Nanobody design against a DUF4878 domain-containing protein

The target is a DUF4878 domain-containing protein from Bacteroidota: MHQKSKYFAFLIIFLILLSSCRISQKKNSPEYVSYQFLSHFQQMEFDEAAKYGTENTKMLIMFFKNIIGMMPPEKRDSIQIPEANVEIKKCYVYENSAKCTYIANEKTDTLDLLKIEGKWLVDLKKESKKAEKL

The starting nanobody, numbered sequentially rather than by an antibody scheme: QVQLVESGGGLVQPGGSLRLSCAASGFDFSKSAMSWVRQAPGEGFEWVSSILDNGATKDGDSAKGRFTTSRDDAKNTLYLQMSNLQPEDTGVYYCATLLIGSDGGILYSWGQGTQVTVSS

Here is the predicted structure of the unmutated complex.
């Protein structure tokens, strides 16, 4: 009984450590960075989202944060998504650039990333894609 | 196409005043929120002020008491009246727009900026 329990506990701890290692190795990938950025941004967690962005992206996040923060609570609540609903489909990497396809709010779109000093970062364009359709 | 064109920058002495304008086109300006942001040489971006579609404003710490943000929806124009300018106010000033649709769609853009230089 005690010997089997000790081996079982060691196995569980080992599996937990392996999972943590794989998660750590994935943290610098276009897929992981895109997921983290979009999930935080969708949840209006702007300070966390900004960690995954280039300097231009940080500026845009500051802009969104300040505008959203000025809204009356009822208006802000009407546009807030209660749960993150982001799925990363595929990322295409070329040198220090990547483009990831994702689904959010049942819509498919793409996200651009740059690798700067060894880190993948989301690089939002100066203008939103929807602005080009208006 | 969305366009935001800032103007009114220039060289002024400390204590001086400037009025910046941002001409907007290509979107429904009257339903958008607008902001002024600035970037000093060698530094990151700093939020200056924002104004909602209903006219409500909020100023950043550096602008409080010295800058006034206003909008003229009939002219699709955002304004920044700056007074008592100091060398620390030197930088490129950008206007930016944000419009959030009822479907959660987001329209955002910012202009090319206008240079403000405060120097003796």
């Amino acid at each position: 009984m005690h010997q089997k329990s000790k081996y079982f506990a060691f196995l569980i701890i080992f599996l937990i450590l392996l999972s943590s290692c794989r998660i750590s190795q994935k943290k610098n990938s276009p897929e992981y960075v895109s997921y983290q950025f979009l999930s935080h941004f969708q949840q209006m967690e702007f300070d966390e989202a900004a960690k995954y962005g280039t300097e231009n992206t940080k500026m845009l996040i500051m802009f969104f944060k300040n505008i959203i923060g000025m809204m009356p609570p009822e208006k802000r609540d009407s546009i807030q998504i209660p749960e993150a609903n982001v799925e990363i489909k595929k990322c295409y990497v070329y040198e220090n650039s990547a483009k990831c396809t994702y689904i959010a709010n049942e819509k498919t779109d793409t996200l651009d990333l740059l690798k700067i000093e060894g880190k993948w970062l989301v690089d939002l364009k100066k203008e939103s894609k929807k602005a080009e359709k208006l | 196409q969305v366009q935001l064109v800032e103007s009114g920058g220039g060289l002024v002495q400390p204590g001086g005043s400037l009025r910046l304008s941002c001409a907007a086109s290509g979107f429904d300006f009257s339903k958008s929120a607008m902001s002024w942001v600035r970037q000093a040489p060698g530094e990151g971006f700093e939020w200056v002020s924002s104004i909602l579609d209903n006219g409500a404003t909020k100023d950043g710490d550096s602008a409080k008491g010295r800058f006034t943000t206003s909008r003229d929806d009939a002219k699709n124009t955002l304004y920044l009246q700056m007074s008592n300018l100091q060398p620390e106010d030197t930088g490129v000033y950008y206007c930016a727009t944000l419009l959030i649709g009822s479907d959660g769609g987001i329209l955002y853009s910012w202009g090319q900026g206008t240079q403000v230089t405060v120097s003796s």

Every structure and binding outcome here comes from prediction, and nothing has been measured.

Mutant 1. Leucine in place of Gly26, with histidine in place of Ile100, likely makes the nanobody a looser binder than the starting design. Position 26 in CDR1 has no lasting target contact either way. Ile100 in CDR3 rests against the target's Ile79, and the more polar histidine gives up that hydrophobic contact. This is the probable cause, though the swaps are not tested separately.

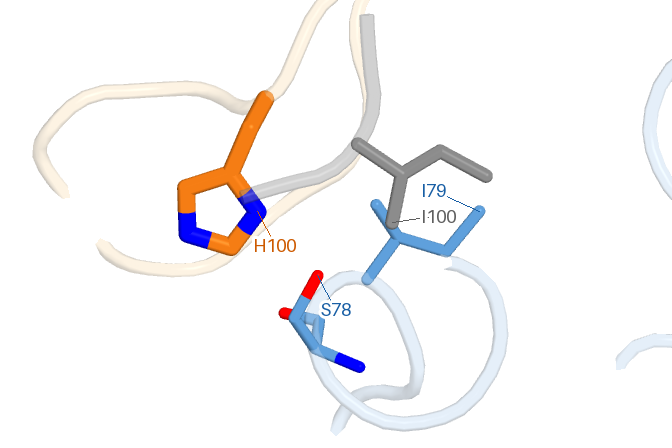
Histidine in place of Ile100, old binder overlaid on the new pose, near target Ser78 and Ile79 (old side chain gray, new one orange, target residues blue). The close-ups each come from a single predicted structure, whose polar contacts are dashed; a bond that most other predictions lack is treated as absent in the text.

Mutant 2. Relative to the best design so far, still the starting one, aspartate in place of Leu107 leaves the predicted association about the same. This CDR3 leucine lies against the target's Ala131 and Leu134, whereas aspartate meets Lys130 and hydrogen bonds to the Ala131 backbone. A polar contact apparently makes up for a greasy one here, but the swap is not kept.

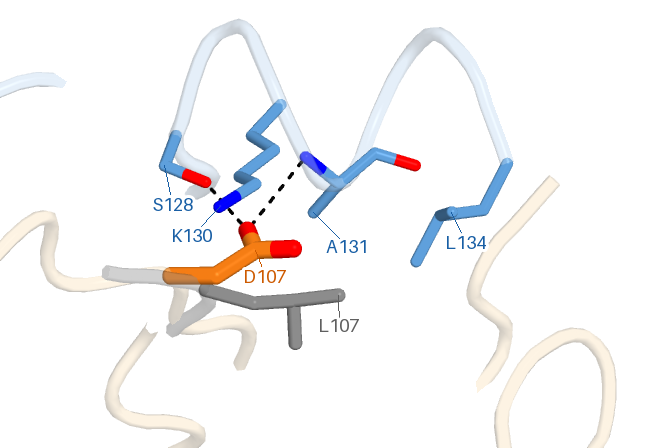
Aspartate in place of Leu107, with target Ser128, Lys130, Ala131 and Leu134.

Mutant 3. With glutamate in place of Tyr108, predicted binding suffers badly. This CDR3 tyrosine sits against the target's Leu60, Phe64 and the loop from Lys126 to Ser128. Its hydroxyl hydrogen bonds to the Lys125 backbone, and its own backbone bonds to Ser128. The mutant has no reliable pose to inspect, but trading an aromatic ring for a charge beside hydrophobic residues is plausibly costly.

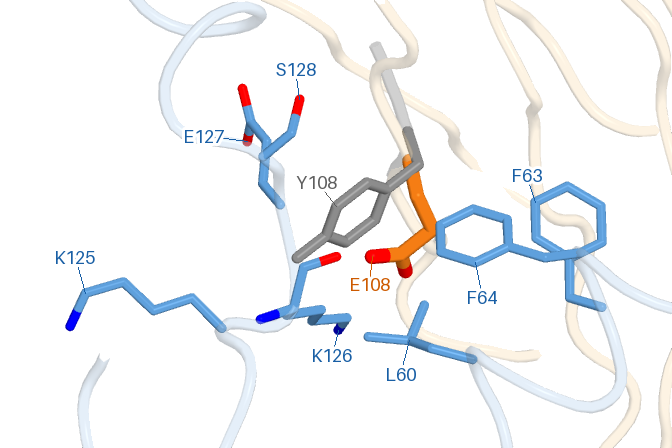
Glutamate in place of Tyr108, laid onto the earlier pose, with target Leu60, Phe63, Phe64 and Lys125 to Ser128.

Mutant 4. Threonine in place of Ser50, with lysine in place of Thr57, likely makes the binder neither tighter nor looser than the best design so far. Both positions are in CDR2, where 50 still leans on the target's Met70 and 57 still only grazes it. In the framework, Val37 picks up target Met59 and Trp110 gains a backbone hydrogen bond with Lys126, without any clear net benefit. Neither swap is kept.

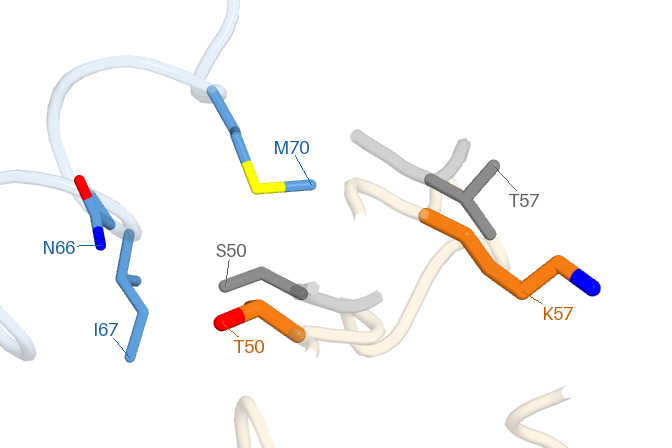
Threonine in place of Ser50 and lysine in place of Thr57, with target Asn66, Ile67 and Met70.

Mutant 5. Relative to the best design so far, phenylalanine in place of Tyr108 is predicted to weaken the association. The ring still finds the target's Leu60 and Phe64 and adds Phe63, but the pose shifts and this residue's contacts with Lys125 through Ser128 disappear. Only a hydroxyl has been removed, which suggests that its bond to the Lys125 backbone helps hold the ring and the target loop together.

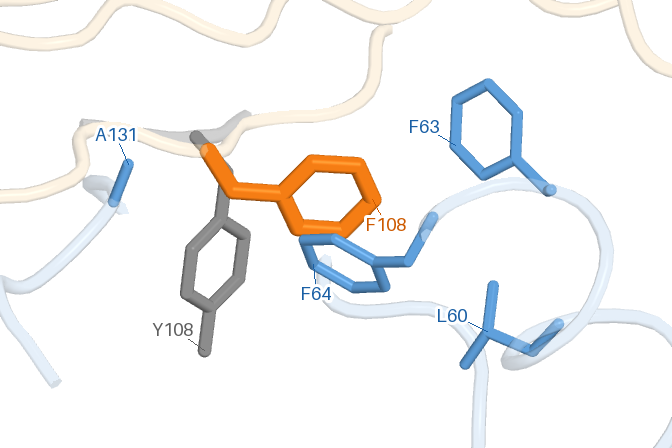
Phenylalanine in place of Tyr108, old binder overlaid on the new pose, with target Leu60, Phe63, Phe64 and Ala131.

Mutant 6. With serine in place of Gly105 and aspartate in place of Leu107, predicted binding is essentially unaffected. Ser105 brushes the target's Lys130, where glycine had no regular partner. Asp107 trades the leucine's contacts with target Ala131 and Leu134 for one with Lys130 and a hydrogen bond to Ser128, while the binder's Val37 reaches Met59. This part of CDR3 seems to tolerate polar residues, but the starting design stays in front.

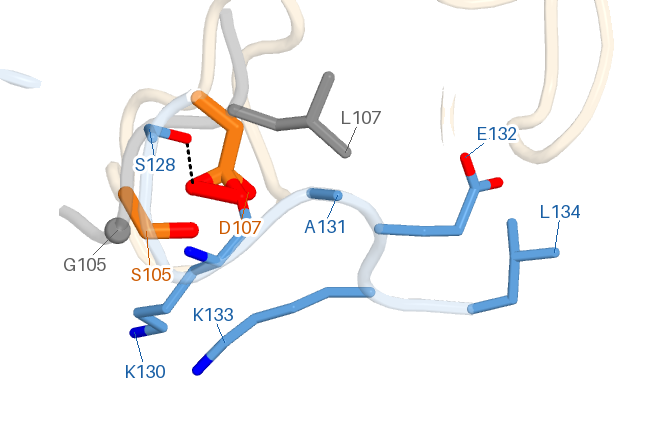
Serine in place of Gly105 and aspartate in place of Leu107, with target Ser128 and Lys130 to Leu134.

Mutant 7. Tyrosine in place of Ser35, asparagine in place of Ser50, methionine in place of Leu98 and tyrosine in place of Ile106 together likely make a looser binder than the best design so far. No dependable pose emerges. Originally, Ser35 and Leu98 both touch the target's Phe63, Ser50 meets Met70, and the Ile106 backbone bonds to Ser128. A bulky ring at 35 could crowd Phe63, but no single swap can be blamed.

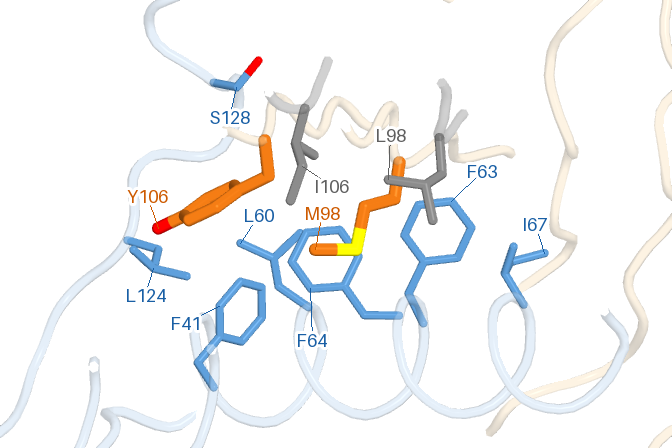
Tyrosine in place of Ile106 and methionine in place of Leu98, laid onto the earlier pose, with target residues including Phe41, Phe63, Phe64 and Ile67.

Mutant 8. Relative to the best design so far, arginine in place of Ser35, isoleucine in place of Leu98, tryptophan in place of Leu107 and threonine in place of Ser109 greatly weaken the predicted association. The complex cannot be modelled with confidence. Ser35 and Leu98 normally face the hydrophobic helix around the target's Phe63, while Leu107 and, lightly, Ser109 meet its C-terminal stretch. A long, charged arginine beside Phe63 is a reasonable suspect, though only that.

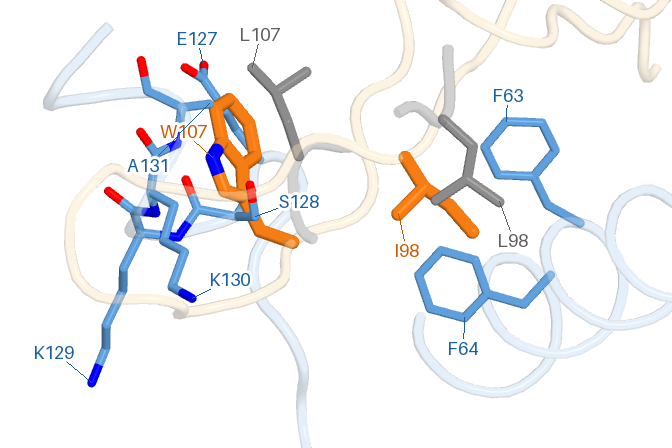
Tryptophan in place of Leu107 and isoleucine in place of Leu98, laid onto the earlier pose, with target Phe63, Phe64 and Glu127 to Ala131.

Mutant 9. With histidine in place of Thr97 and tyrosine in place of Ile106, predicted binding improves. Position 97 only skims the target's Phe63, before and after. Ile106 offered a backbone hydrogen bond to target Ser128, whereas tyrosine reaches Phe41. Aromatic packing is an appealing explanation, but the two CDR3 swaps arrive together and share the credit. Both carry forward into the new best design so far.

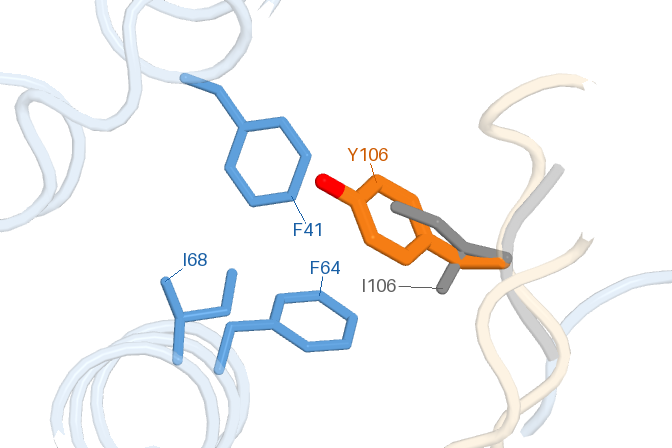
Tyrosine in place of Ile106, with target Phe41, Phe64 and Ile68.

Mutant 10. Lysine in place of Gly26, proline in place of Ser35, glycine in place of Ser50 and arginine in place of Tyr108 likely make a much looser binder than the best design so far. The pose is too uncertain to read. Gly26 had no contact to lose, while Ser35 met the target's Phe63 and Ser50 its Met70. Losing Tyr108 from between Leu60, Phe64 and the Lys125 loop could be enough, given the earlier swaps there, and proline may also disturb the strand at 35.

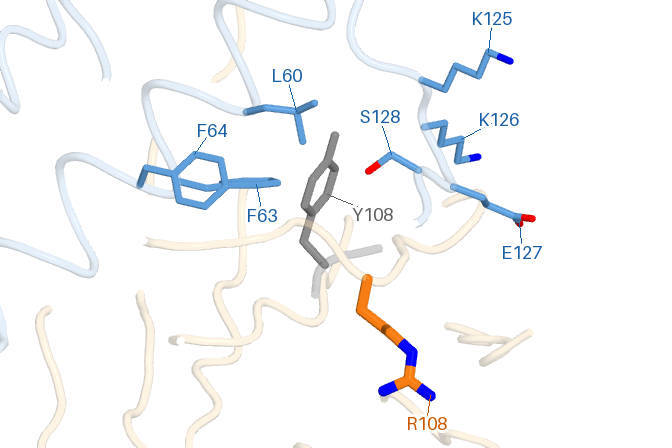
Arginine in place of Tyr108, with target Leu60, Phe63, Phe64 and Lys125 to Ser128.

Mutant 11. Relative to the best design so far, asparagine in place of Gly26 and leucine in place of Tyr108 are predicted to weaken the association. Position 26 stays clear of the target. Leu108 touches target Leu60, Phe63 and Lys126, with a backbone bond to the last, but lacks the tyrosine's bonds to Lys125 and Ser128. The binder settles differently, making some new contacts while Leu52 and Leu98 lose target Ile67 and Ile100 loses Ile79. Hydrophobicity alone again seems insufficient at 108.

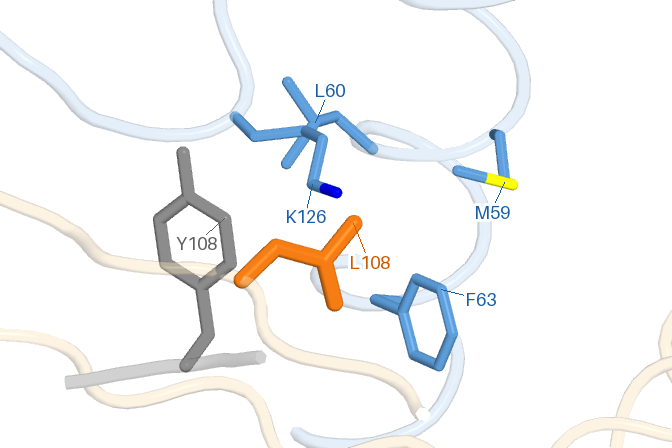
Leucine in place of Tyr108, old binder overlaid on the new pose, with target Met59, Leu60, Phe63 and Lys126.

Mutant 12. With glycine in place of Ser50 as the only swap, predicted binding improves. Serine pressed against the target's Met70, and glycine hardly reaches Met70 or Ile67. However, the neighbouring framework Trp47 now gains target Phe63 and Ile67, and Tyr106 gains Phe64, although Leu52 loses Ile67. Removing the side chain may let the tryptophan sit closer to the helix, which neither serine nor threonine achieves. Gly50 joins the best design so far.

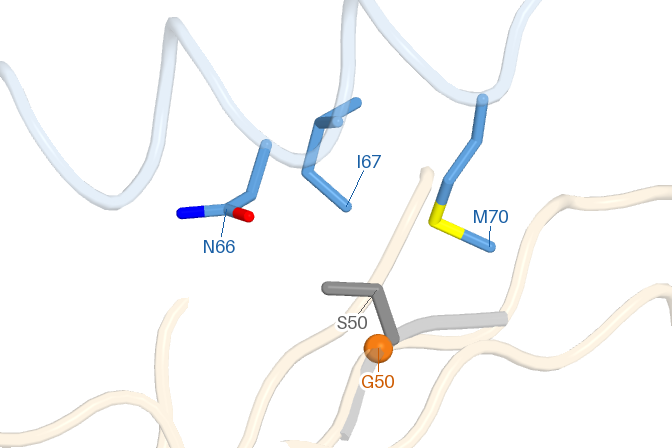
Glycine in place of Ser50, with target Asn66, Ile67 and Met70.

Mutant 13. Proline in place of Ser102 likely makes the binder neither tighter nor looser than the best design so far. Neither residue holds a consistent target contact from this spot in CDR3, although the binder's Leu107 picks up target Leu134. The loop seems to accept the stiffer residue without profiting from it, and serine stays.

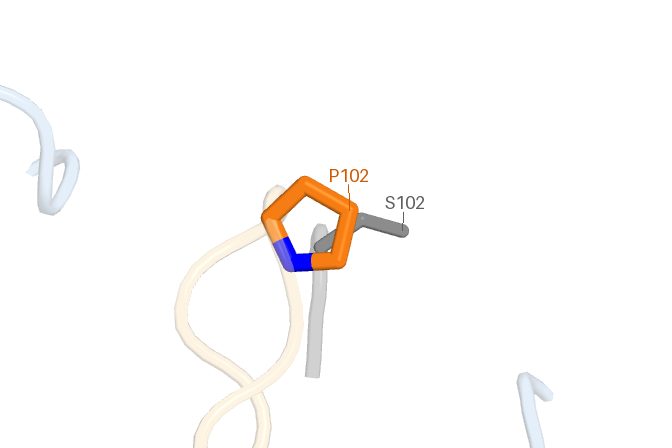
Proline in place of Ser102, with no target residue close enough to draw.

Mutant 14. Relative to the best design so far, asparagine in place of Asp103 makes no real difference to the predicted association. Both side chains make only glancing contact with the target's Lys107. The negative charge in this part of CDR3 therefore seems to contribute little, and the swap is not kept.

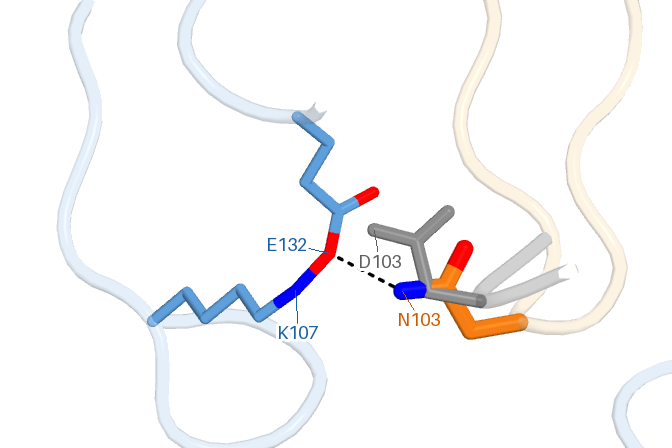
Asparagine in place of Asp103, with target Lys107 and Glu132.

Mutant 15. With isoleucine in place of Tyr106, which restores the original residue, predicted binding is about the same. Tyrosine covers the target's Phe41, Phe64 and Ile68, whereas isoleucine meets Ile79, and the binder's Ile100 loses Ile68. With Gly50 present, either hydrophobic side chain apparently serves, which cautions against crediting tyrosine alone for mutant 9. Tyr106 remains.

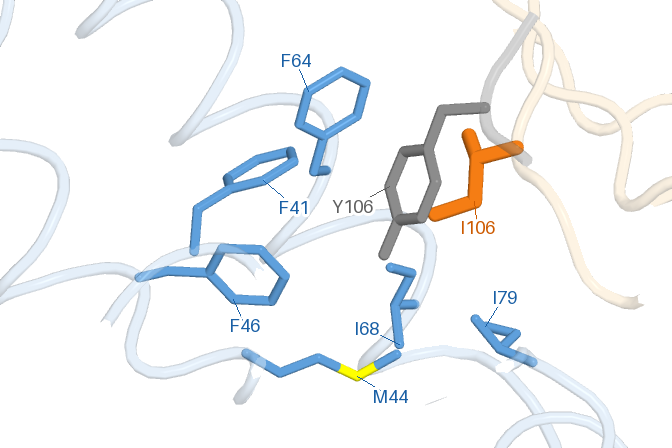
Isoleucine in place of Tyr106, with target residues including Phe41, Phe64, Ile68 and Ile79.

Mutant 16. Isoleucine in place of Thr57, arginine in place of Leu99, serine in place of Gly105 and aspartate in place of Leu107 together likely make a tighter binder than the best design so far. Their own contacts explain little. Position 57 still grazes the target's Met70, 99 has no steady partner, Ser105 newly brushes Glu132 and Lys133, and 107 keeps only a light touch on Ser128.
The gains lie elsewhere: Leu52 recovers target Ile67, and the backbones of Ser102 and Gly104 hydrogen bond to those of Gln80 and Leu134. CDR3 may be settling into a better shape, though no single swap can be credited. All four carry forward.

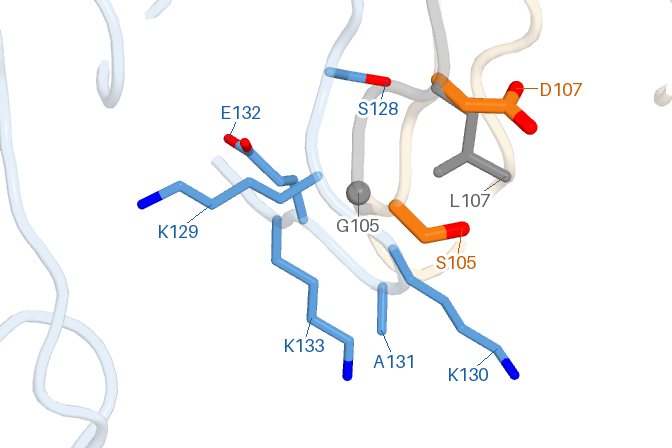
Serine in place of Gly105 and aspartate in place of Leu107, with target Ser128 to Lys133.

Mutant 17. Relative to the best design so far, arginine in place of Leu98 and threonine in place of Asp107 sharply weaken the predicted association. No trustworthy pose results. Leu98 nestles among the target's Phe63, Phe64 and Ile67, while Asp107 only brushes Ser128. Forcing a charge into that hydrophobic cluster is the likelier cause, since position 107 has accepted both leucine and aspartate.

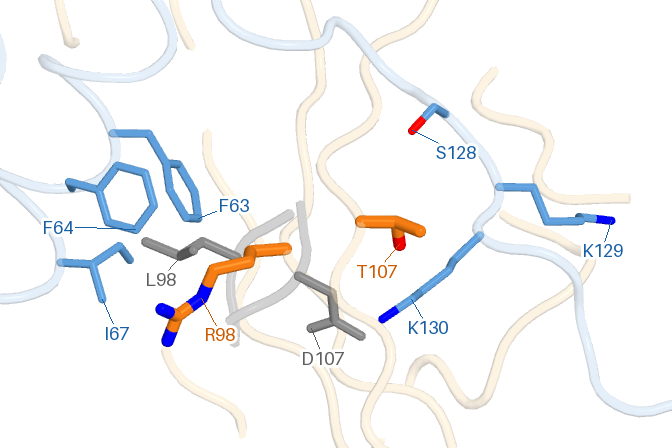
Arginine in place of Leu98 and threonine in place of Asp107, laid onto the earlier pose, with target Phe63, Phe64, Ile67 and Ser128 to Lys130.

Mutant 18. With glutamate in place of Asp53, threonine in place of Ile57, leucine in place of His97 and valine in place of Ile100, predicted binding suffers. Glu53 turns a faint contact with the target's Lys75 into a salt bridge, 57 and 97 remain marginal, and Val100 keeps Ile68, Met71 and Ile79. Elsewhere, Asp103 gains a salt bridge to target Lys107, and Val2 and Tyr106 add packing.
However, Leu52 loses target Ile67, Lys58 loses its hydrogen bond to Asn66, and Gly104 loses its backbone bond to Leu134. Those losses may outweigh the exposed salt bridges, but the responsible swap is unclear and none is kept.

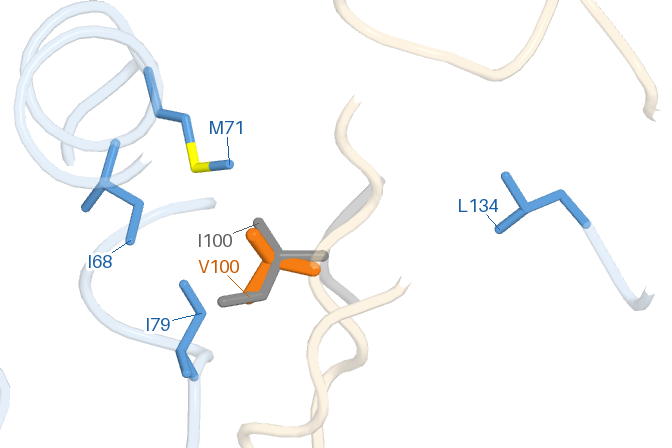
Valine in place of Ile100, with target Ile68, Met71, Ile79 and Leu134.

The best design overall is mutant 16, which has a confidently modelled interface and is predicted to bind far better than the start. It carries Gly50, Ile57, His97, Arg99, Ser105, Tyr106 and Asp107: QVQLVESGGGLVQPGGSLRLSCAASGFDFSKSAMSWVRQAPGEGFEWVSGILDNGAIKDGDSAKGRFTTSRDDAKNTLYLQMSNLQPEDTGVYYCAHLRIGSDGSYDYSWGQGTQVTVSS

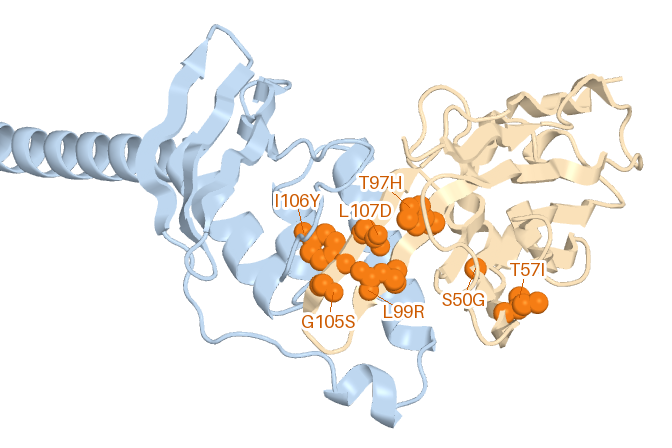
The whole final complex, with the target pale blue, the binder pale orange and the side chains that differ from the start as orange spheres.

The predictions favor a binder that covers the target's hydrophobic helix face, from Met59 to Met70, with nonpolar side chains. Leu98 meets Phe63, Phe64 and Ile67, supported by Leu52 and the framework's Val37, Phe45, Trp47 and Trp110, while Lys58 hydrogen bonds to Asn66. Small residues line this face at binder positions 33, 35 and 96, and glycine is preferred at 50. Position 100 appears to suit an aliphatic side chain against target Ile68, Met71 and Ile79, and 106 accepts tyrosine or isoleucine.

The clearest preference is for tyrosine at 108, whose ring lies against target Leu60 and Phe64 while its hydroxyl bonds to the Lys125 backbone. Backbone hydrogen bonds to target Gln80 and the C-terminal stretch also accompany the best design, and binder positions 102, 103, 105 and 107 tolerate some variation. The predictions argue against replacing Tyr108, even with phenylalanine, and against relying on extra salt bridges at the rim. Charge at 98, and bulk or proline at 35, also look best avoided, although that evidence comes only from combined swaps.